Side-chain edits in a minibinder against a bAvd family protein

The binder covers a mostly helical surface, where nonpolar and aromatic side chains lie among charged ones, on the diversity-generating retroelement bAvd family protein of a Chitinophagaceae bacterium. None of these binders has been made or assayed; all structures and outcomes are computed.

The target sequence, possibly a single domain: MRNFRNLEVWTESIELAKTVYQVTKHLPGEEKYGLVAQMRRVAISIPANIAEGSSRRTSVDFARFLEIALGSSFELETYLELVSSFDKSESNDFSLLMDQLHLIQKRVNALRESILKPK

The starting minibinder, 68 residues long: STALELLVIVWSDFKENGTEDDEEMLKKLIKSVTLPNGGTPEEAQEVFDRVKEIDDEEEAAELLKTIV

Predicted complex (target, then binder):
């Protein structure tokens, strides 16, 4: 059984989610129940699915949950692009968050490939 | 821990603004943060139900800390 708390990508995705909450608290109130809520939901989905997958007995199941996490990360990236197009005043914070997100996408995919290798 | 801090932040937001759709995501997070090896859906539901009954945000956070 794996201990997901030792996975760097899980810890990094926890930090990403905290950053999303911090960055989105400054967005306009009319976006609070729409786009902000979606961004926060997908941000939480990333570490939650990494942890869920790590509890599964087979590598195939683990990979399936990592694919879900990766999909959520692409949704978050899309929402960040939309927010950036609407609100230029927070552009540095969104850029740093985007860099953080791209690193996580890369590491989630690398982990997924690693656990699926034939040998 | 950092994960516990996130859970408290997310829980506070859920209490203020959450919907039924948010409950499932919150249960997944509770499972990953509070239960060894991810736990079971039933264990996550029990933690969710216990914390949900607590009105005071700081008291709920303290309960989450003791479960971890």
């Amino acid at each position: 059984m794996r201990n997901f708390r030792n996975l760097e990508v899980w810890t990094e995705s926890i930090e990403l989610a905290k950053t999303v909450y911090q960055v989105t608290k400054h967005l306009p109130g009319e976006e609070k129940y729409g786009l902000v809520a979606q961004m926060r939901r997908v941000a939480i989905s990333i570490p939650a699915n990494i942890a869920e997958g790590s509890s599964r007995r087979t590598s195939v199941d683990f990979a399936r949950f990592l694919e879900i996490a990766l999909g959520s990360s692409f949704e978050l990236e899309t929402y960040l692009e939309l927010v950036s197009s609407f609100d230029k005043s927070e552009s540095n914070d969104f850029s740093l968050l985007m860099d953080q997100l791209h690193l996580i996408q890369k590491r989630v995919n690398a982990l997924r490939e690693s656990i699926l290798k034939p040998k | 821990s950092t994960a516990l801090e996130l859970l408290v932040i997310v829980w506070s937001d859920f209490k203020e603004n959450g919907t039924e759709d948010d409950e499932e995501m919150l249960k997944k997070l509770i499972k990953s943060v509070t239960l060894p090896n991810g736990g079971t859906p039933e264990e996550a539901q029990e933690v969710f139900d216990r914390v949900k009954e607590i009105d005071d945000e700081e008291e709920a956070a303290e309960l989450l800390k003791t479960i971890v």

Each candidate is built from and compared with the parent sequence, meaning the best design so far.

The first candidate is E5→R + L6→M, in helix 1. Due to these edits, the predicted interaction is undermined. In the parent, E5 forms a salt bridge with target K18, and L6 rests against target I14, A17, K18 and I44. The candidate cannot be placed reliably on the target. Arginine may repel K18, but its effect is not separable from that of methionine.

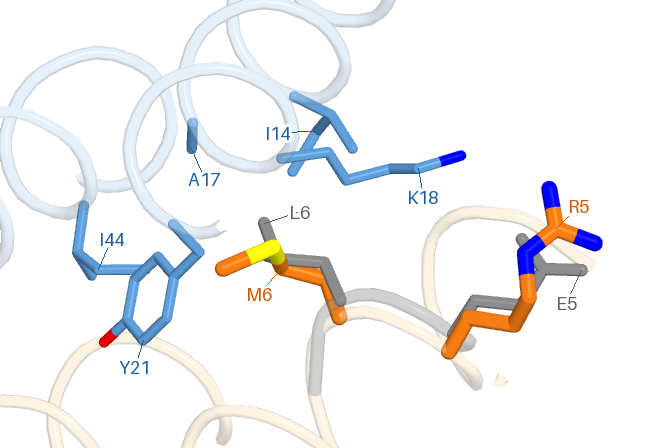
L6→M + E5→R, with old side chains gray, new ones orange, and target I14, A17, K18, Y21 and I44 blue. These views use one predicted model apiece and draw its polar contacts as dashes; some don't hold up in repeat predictions, and the text doesn't count them.

The binder with L6→F is expected to bind far more avidly than the parent sequence. Phenylalanine keeps leucine's partners and also reaches target Y21. The binder shifts: I9 meets target K18, M25 meets target R40, and S32 hydrogen-bonds to the backbone of target P47, while some contacts disappear, including the salt bridge from binder D22 to target R41. The gain may come from the ring's wider reach, the new seating, or both. L6→F is carried forward.

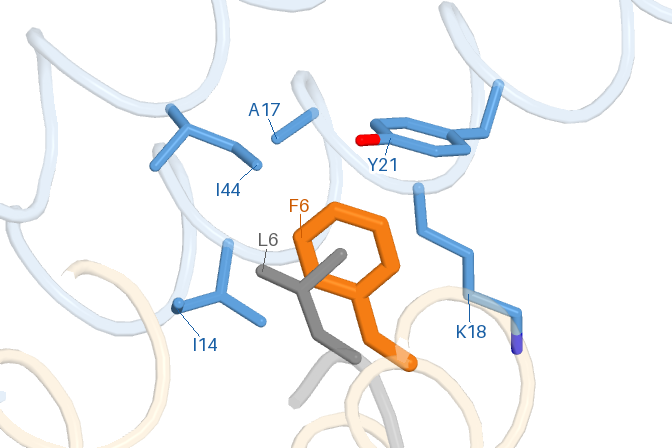
L6→F with target I14, A17, K18, Y21 and I44.

The M25→D variant is set against the parent sequence, and its computed binding is inferior. This helix 2 methionine lies along target R40, R41 and I44, whereas aspartate touches only I44. It pairs with neither arginine, so the likely cost is an uncompensated charge beside a nonpolar side chain.

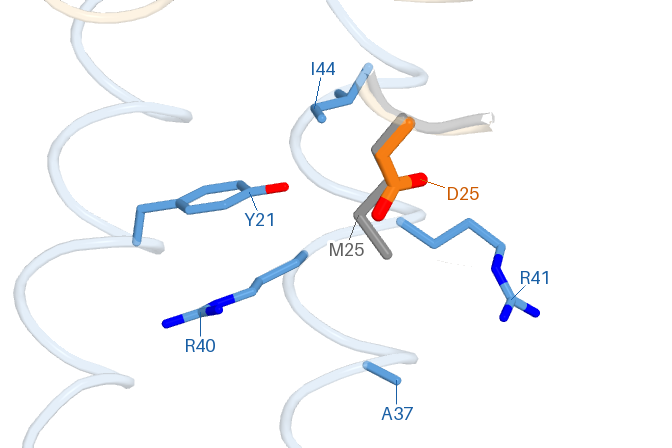
M25→D with target Y21, A37, R40, R41 and I44.

Think of I9→L + M25→F as a large downgrade to predicted binding. Binder F25 adds target Y21 and A37 to methionine's contacts, but L9 loses target K18, and binder S32 loses its hydrogen bonds to target W10 and P47. The extra bulk may unseat helix 2, though either edit could be responsible.

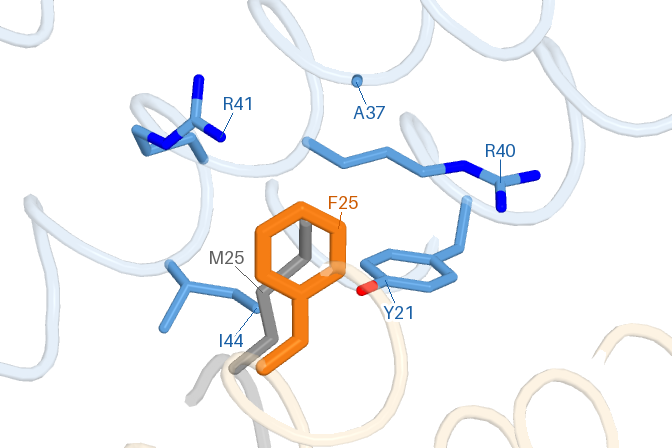
M25→F with target Y21, A37, R40, R41 and I44.

If the binder is given F6→A, it is predicted to bind far worse. Alanine retains target K18 but cannot reach I14, A17, Y21 or I44. A methyl group probably leaves this largely nonpolar patch underfilled, and new contacts from binder A3 and D13 do not compensate.

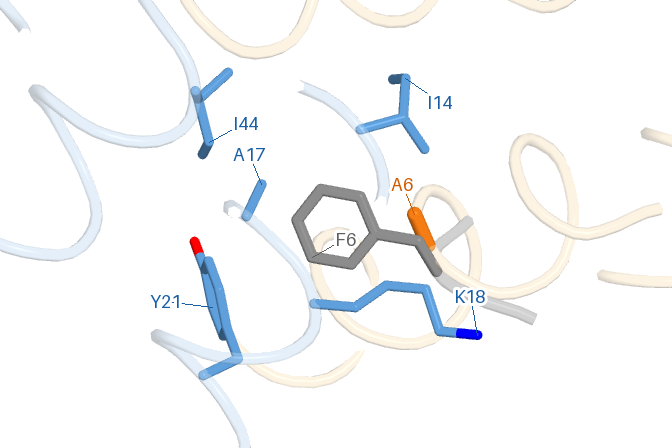
F6→A with target I14, A17, K18, Y21 and I44.

Due to M25→N + K31→R, both in helix 2, the modelled interaction is reinforced. Binder N25 gives up target R40 and R41, stays against I44 and hydrogen-bonds to Y21. Binder R31 keeps the salt bridge that lysine makes with target E52. A neutral amide may suit the tyrosine hydroxyl without aspartate's charge penalty, but the arginine could also account for the gain. Both edits enter the parent sequence.

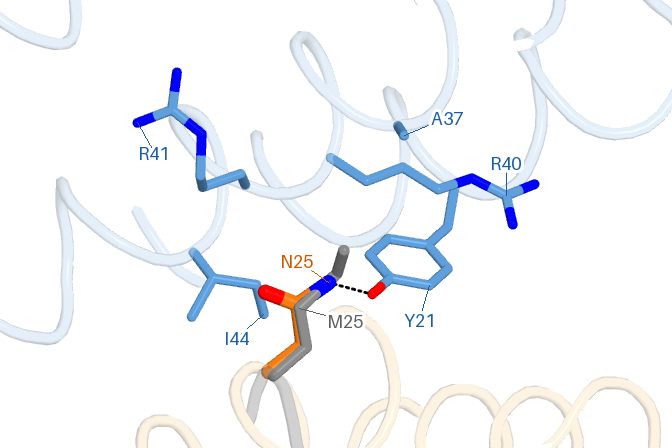
M25→N with target Y21, A37, R40, R41 and I44.

The binder with T2→V + N25→I is expected to bind far less avidly than the parent sequence. In the parent, T2 at the start of helix 1 touches target E15, and N25 hydrogen-bonds to target Y21. Both edits remove polar groups, which may matter, but no dependable bound structure emerges to show the cause.

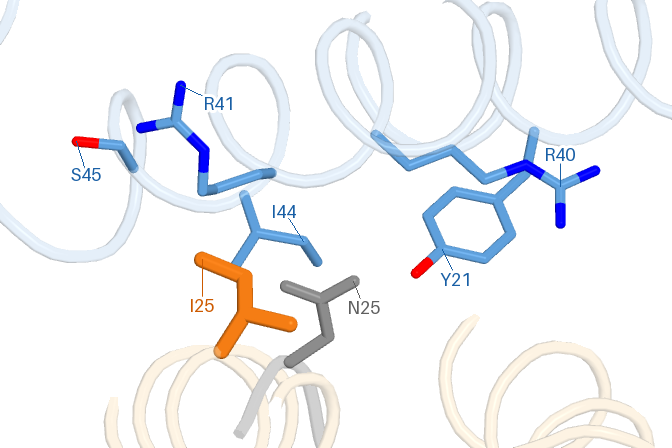
N25→I, laid onto the earlier design's pose, with target Y21, R40, R41, I44 and S45.

The E5→K + D13→S variant is set against the parent sequence, and its computed binding is much inferior. Helix 1 loses its salt bridges: K5 makes no lasting contact where glutamate pairs with target K18, and S13, still against target Y21, offers target R40 only a hydrogen bond. Losing charge complementarity to these basic residues is a plausible cause.

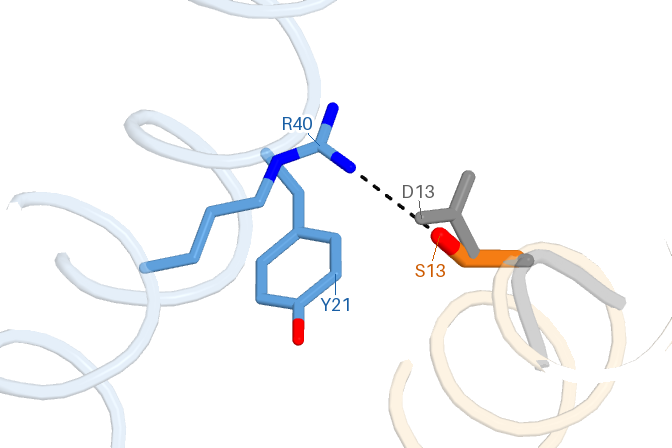
D13→S with target Y21 and R40.

Think of P36→M as an upgrade to predicted binding. Near the end of helix 2, proline touches target W10 and A51. Methionine keeps both and extends to target L7, while binder L35 gains target A51, although S32 gives up some contact. The longer, flexible side chain probably covers this hydrophobic patch more fully, and removing proline may also ease the helix. P36→M is carried forward.

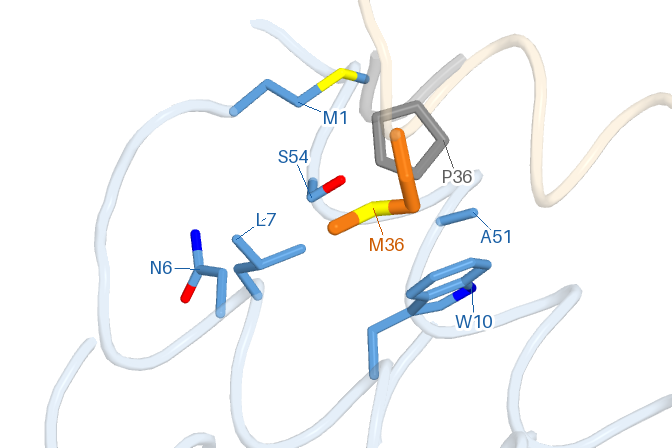
P36→M with target residues including L7, W10 and A51.

If the binder is given E5→Q, it is predicted to bind about as well as before. The salt bridge to target K18 becomes a hydrogen bond, suggesting that a neutral polar partner is enough for this lysine. The parent sequence keeps E5.

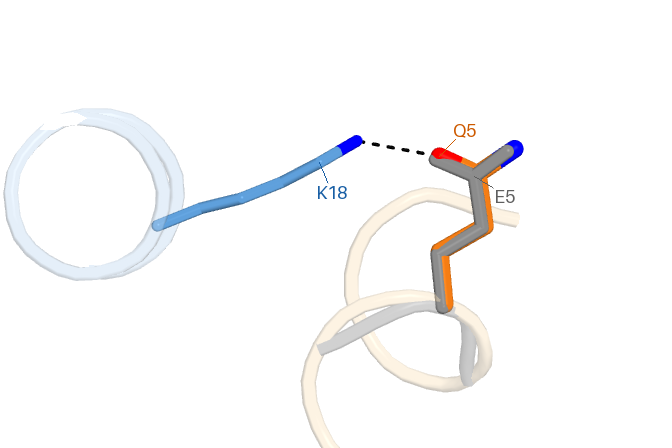
E5→Q with target K18.

With L35→V, the modelled interaction is essentially undisturbed. This helix 2 leucine leans on target A51 and E52. Valine keeps A51, loses E52 and gains a backbone hydrogen bond with target R2, changes that may offset each other. L35 stays.

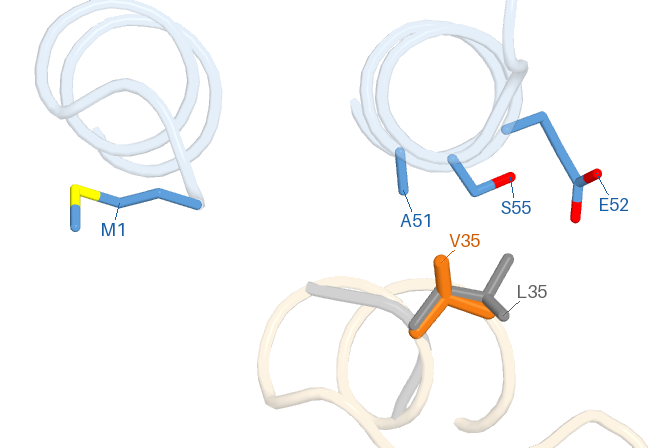
L35→V with target M1, A51, E52 and S55.

The binder with S32→A is expected to bind about as avidly as the parent sequence. In helix 2, serine's hydrogen bonds to target W10 and the P47 backbone give way to nonpolar contact with target A48. Those bonds may do little more than repay the cost of taking a hydroxyl out of water. S32 stays.

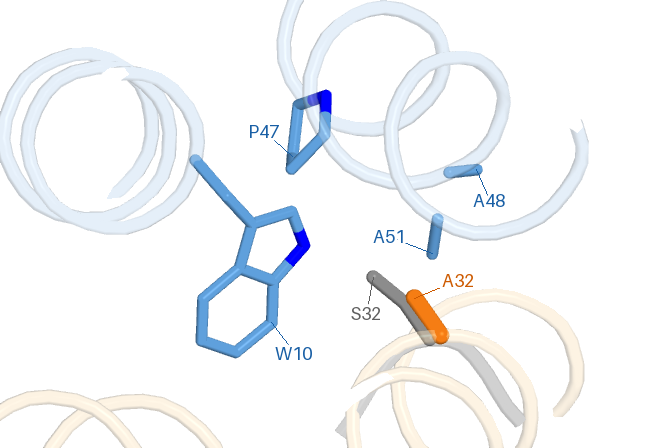
S32→A with target W10, P47, A48 and A51.

The V10→Y variant is set against the parent sequence, and its computed binding is far inferior. In helix 1, valine touches target Y21, and tyrosine adds target I44. However, binder F6 loses target I14 and I44, and binder I9 loses target K18. The large ring appears to crowd its neighbours out of place.

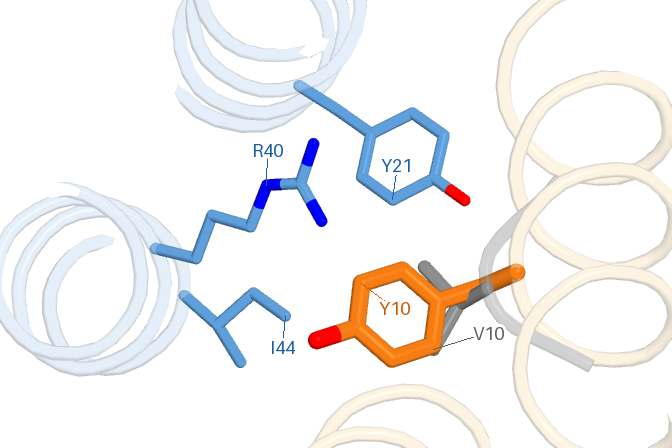
V10→Y with target Y21, R40 and I44.

Think of F6→L + F48→H as roughly neutral for predicted binding. Leucine keeps target I14, A17 and K18 but loses Y21 and I44. Binder position 48, in helix 3, has no stable target contact with either side chain. The contacts do not explain why reversing L6→F costs so little; the edits adopted since, or H48 itself, may compensate. Neither edit is kept.

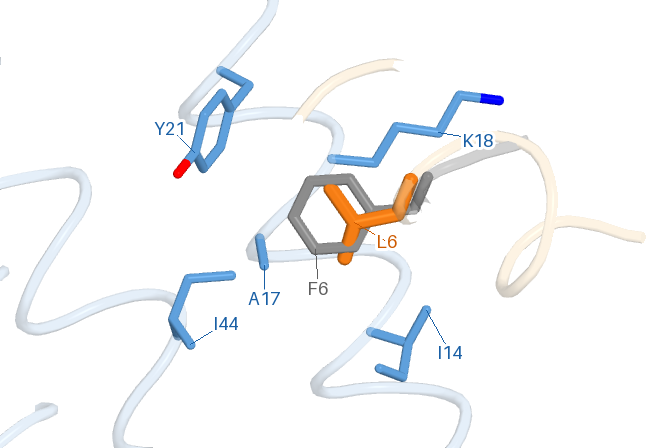
F6→L with target I14, A17, K18, Y21 and I44.

If the binder is given G38→R, it is predicted to bind much as the parent does. Neither residue engages the target consistently from this loop, so the added charge presumably finds no partner. G38 stays.

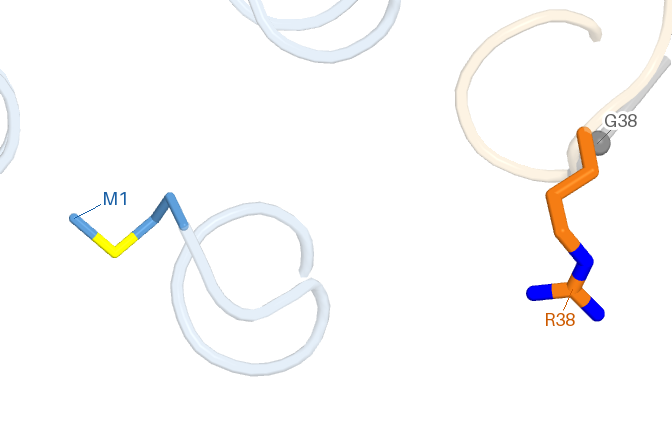
G38→R with target M1.

With D13→Y + K28→R, the modelled interaction is about as strong as before. Binder Y13 replaces the salt bridge to target R40 with packing against R40 and Y21. In helix 2, position 28 leaves target I44 for S45 and A48, hydrogen-bonding to S45. The new contacts seem to balance the old, and the parent sequence stands.

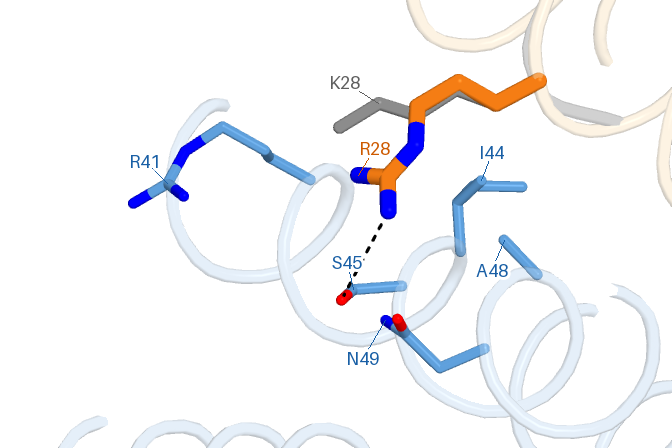
K28→R with target R41, I44, S45, A48 and N49.

The best design overall carries L6→F + M25→N + K31→R + P36→M. Its interface is modelled with confidence, and it is predicted to bind far better than the starting design.

Its sequence: STALEFLVIVWSDFKENGTEDDEENLKKLIRSVTLMNGGTPEEAQEVFDRVKEIDDEEEAAELLKTIV

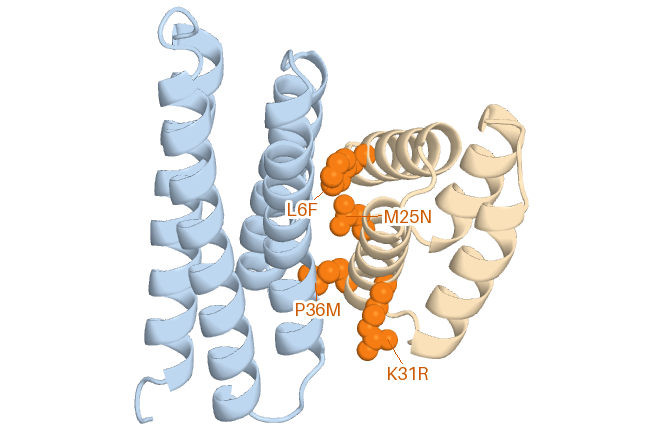
The whole final complex, with the target pale blue, the binder pale orange, and side chains that differ from the start as orange spheres.

The predictions favor a binder that covers two nonpolar patches. Binder position 6 needs a sizeable hydrophobic side chain against target I14, A17 and K18: phenylalanine also reaches Y21 and I44, leucine can suffice in some sequences, and alanine is too small. At binder position 36, methionine is favored over proline against target L7, W10 and A51.

Around these patches, the predictions favor matched polar groups on the binder: glutamate or glutamine at 5 for target K18, a partner at 13 that pairs with or lies against target R40, and asparagine at 25 together with arginine at 31 for target Y21 and E52. Binder positions 32, 35 and 38 tolerate the edits tried. The changes to avoid are a bulky ring at 10, aspartate at 25, and lysine at 5 combined with serine at 13. Phenylalanine and isoleucine at 25 are also suspect, although each appears only alongside another edit.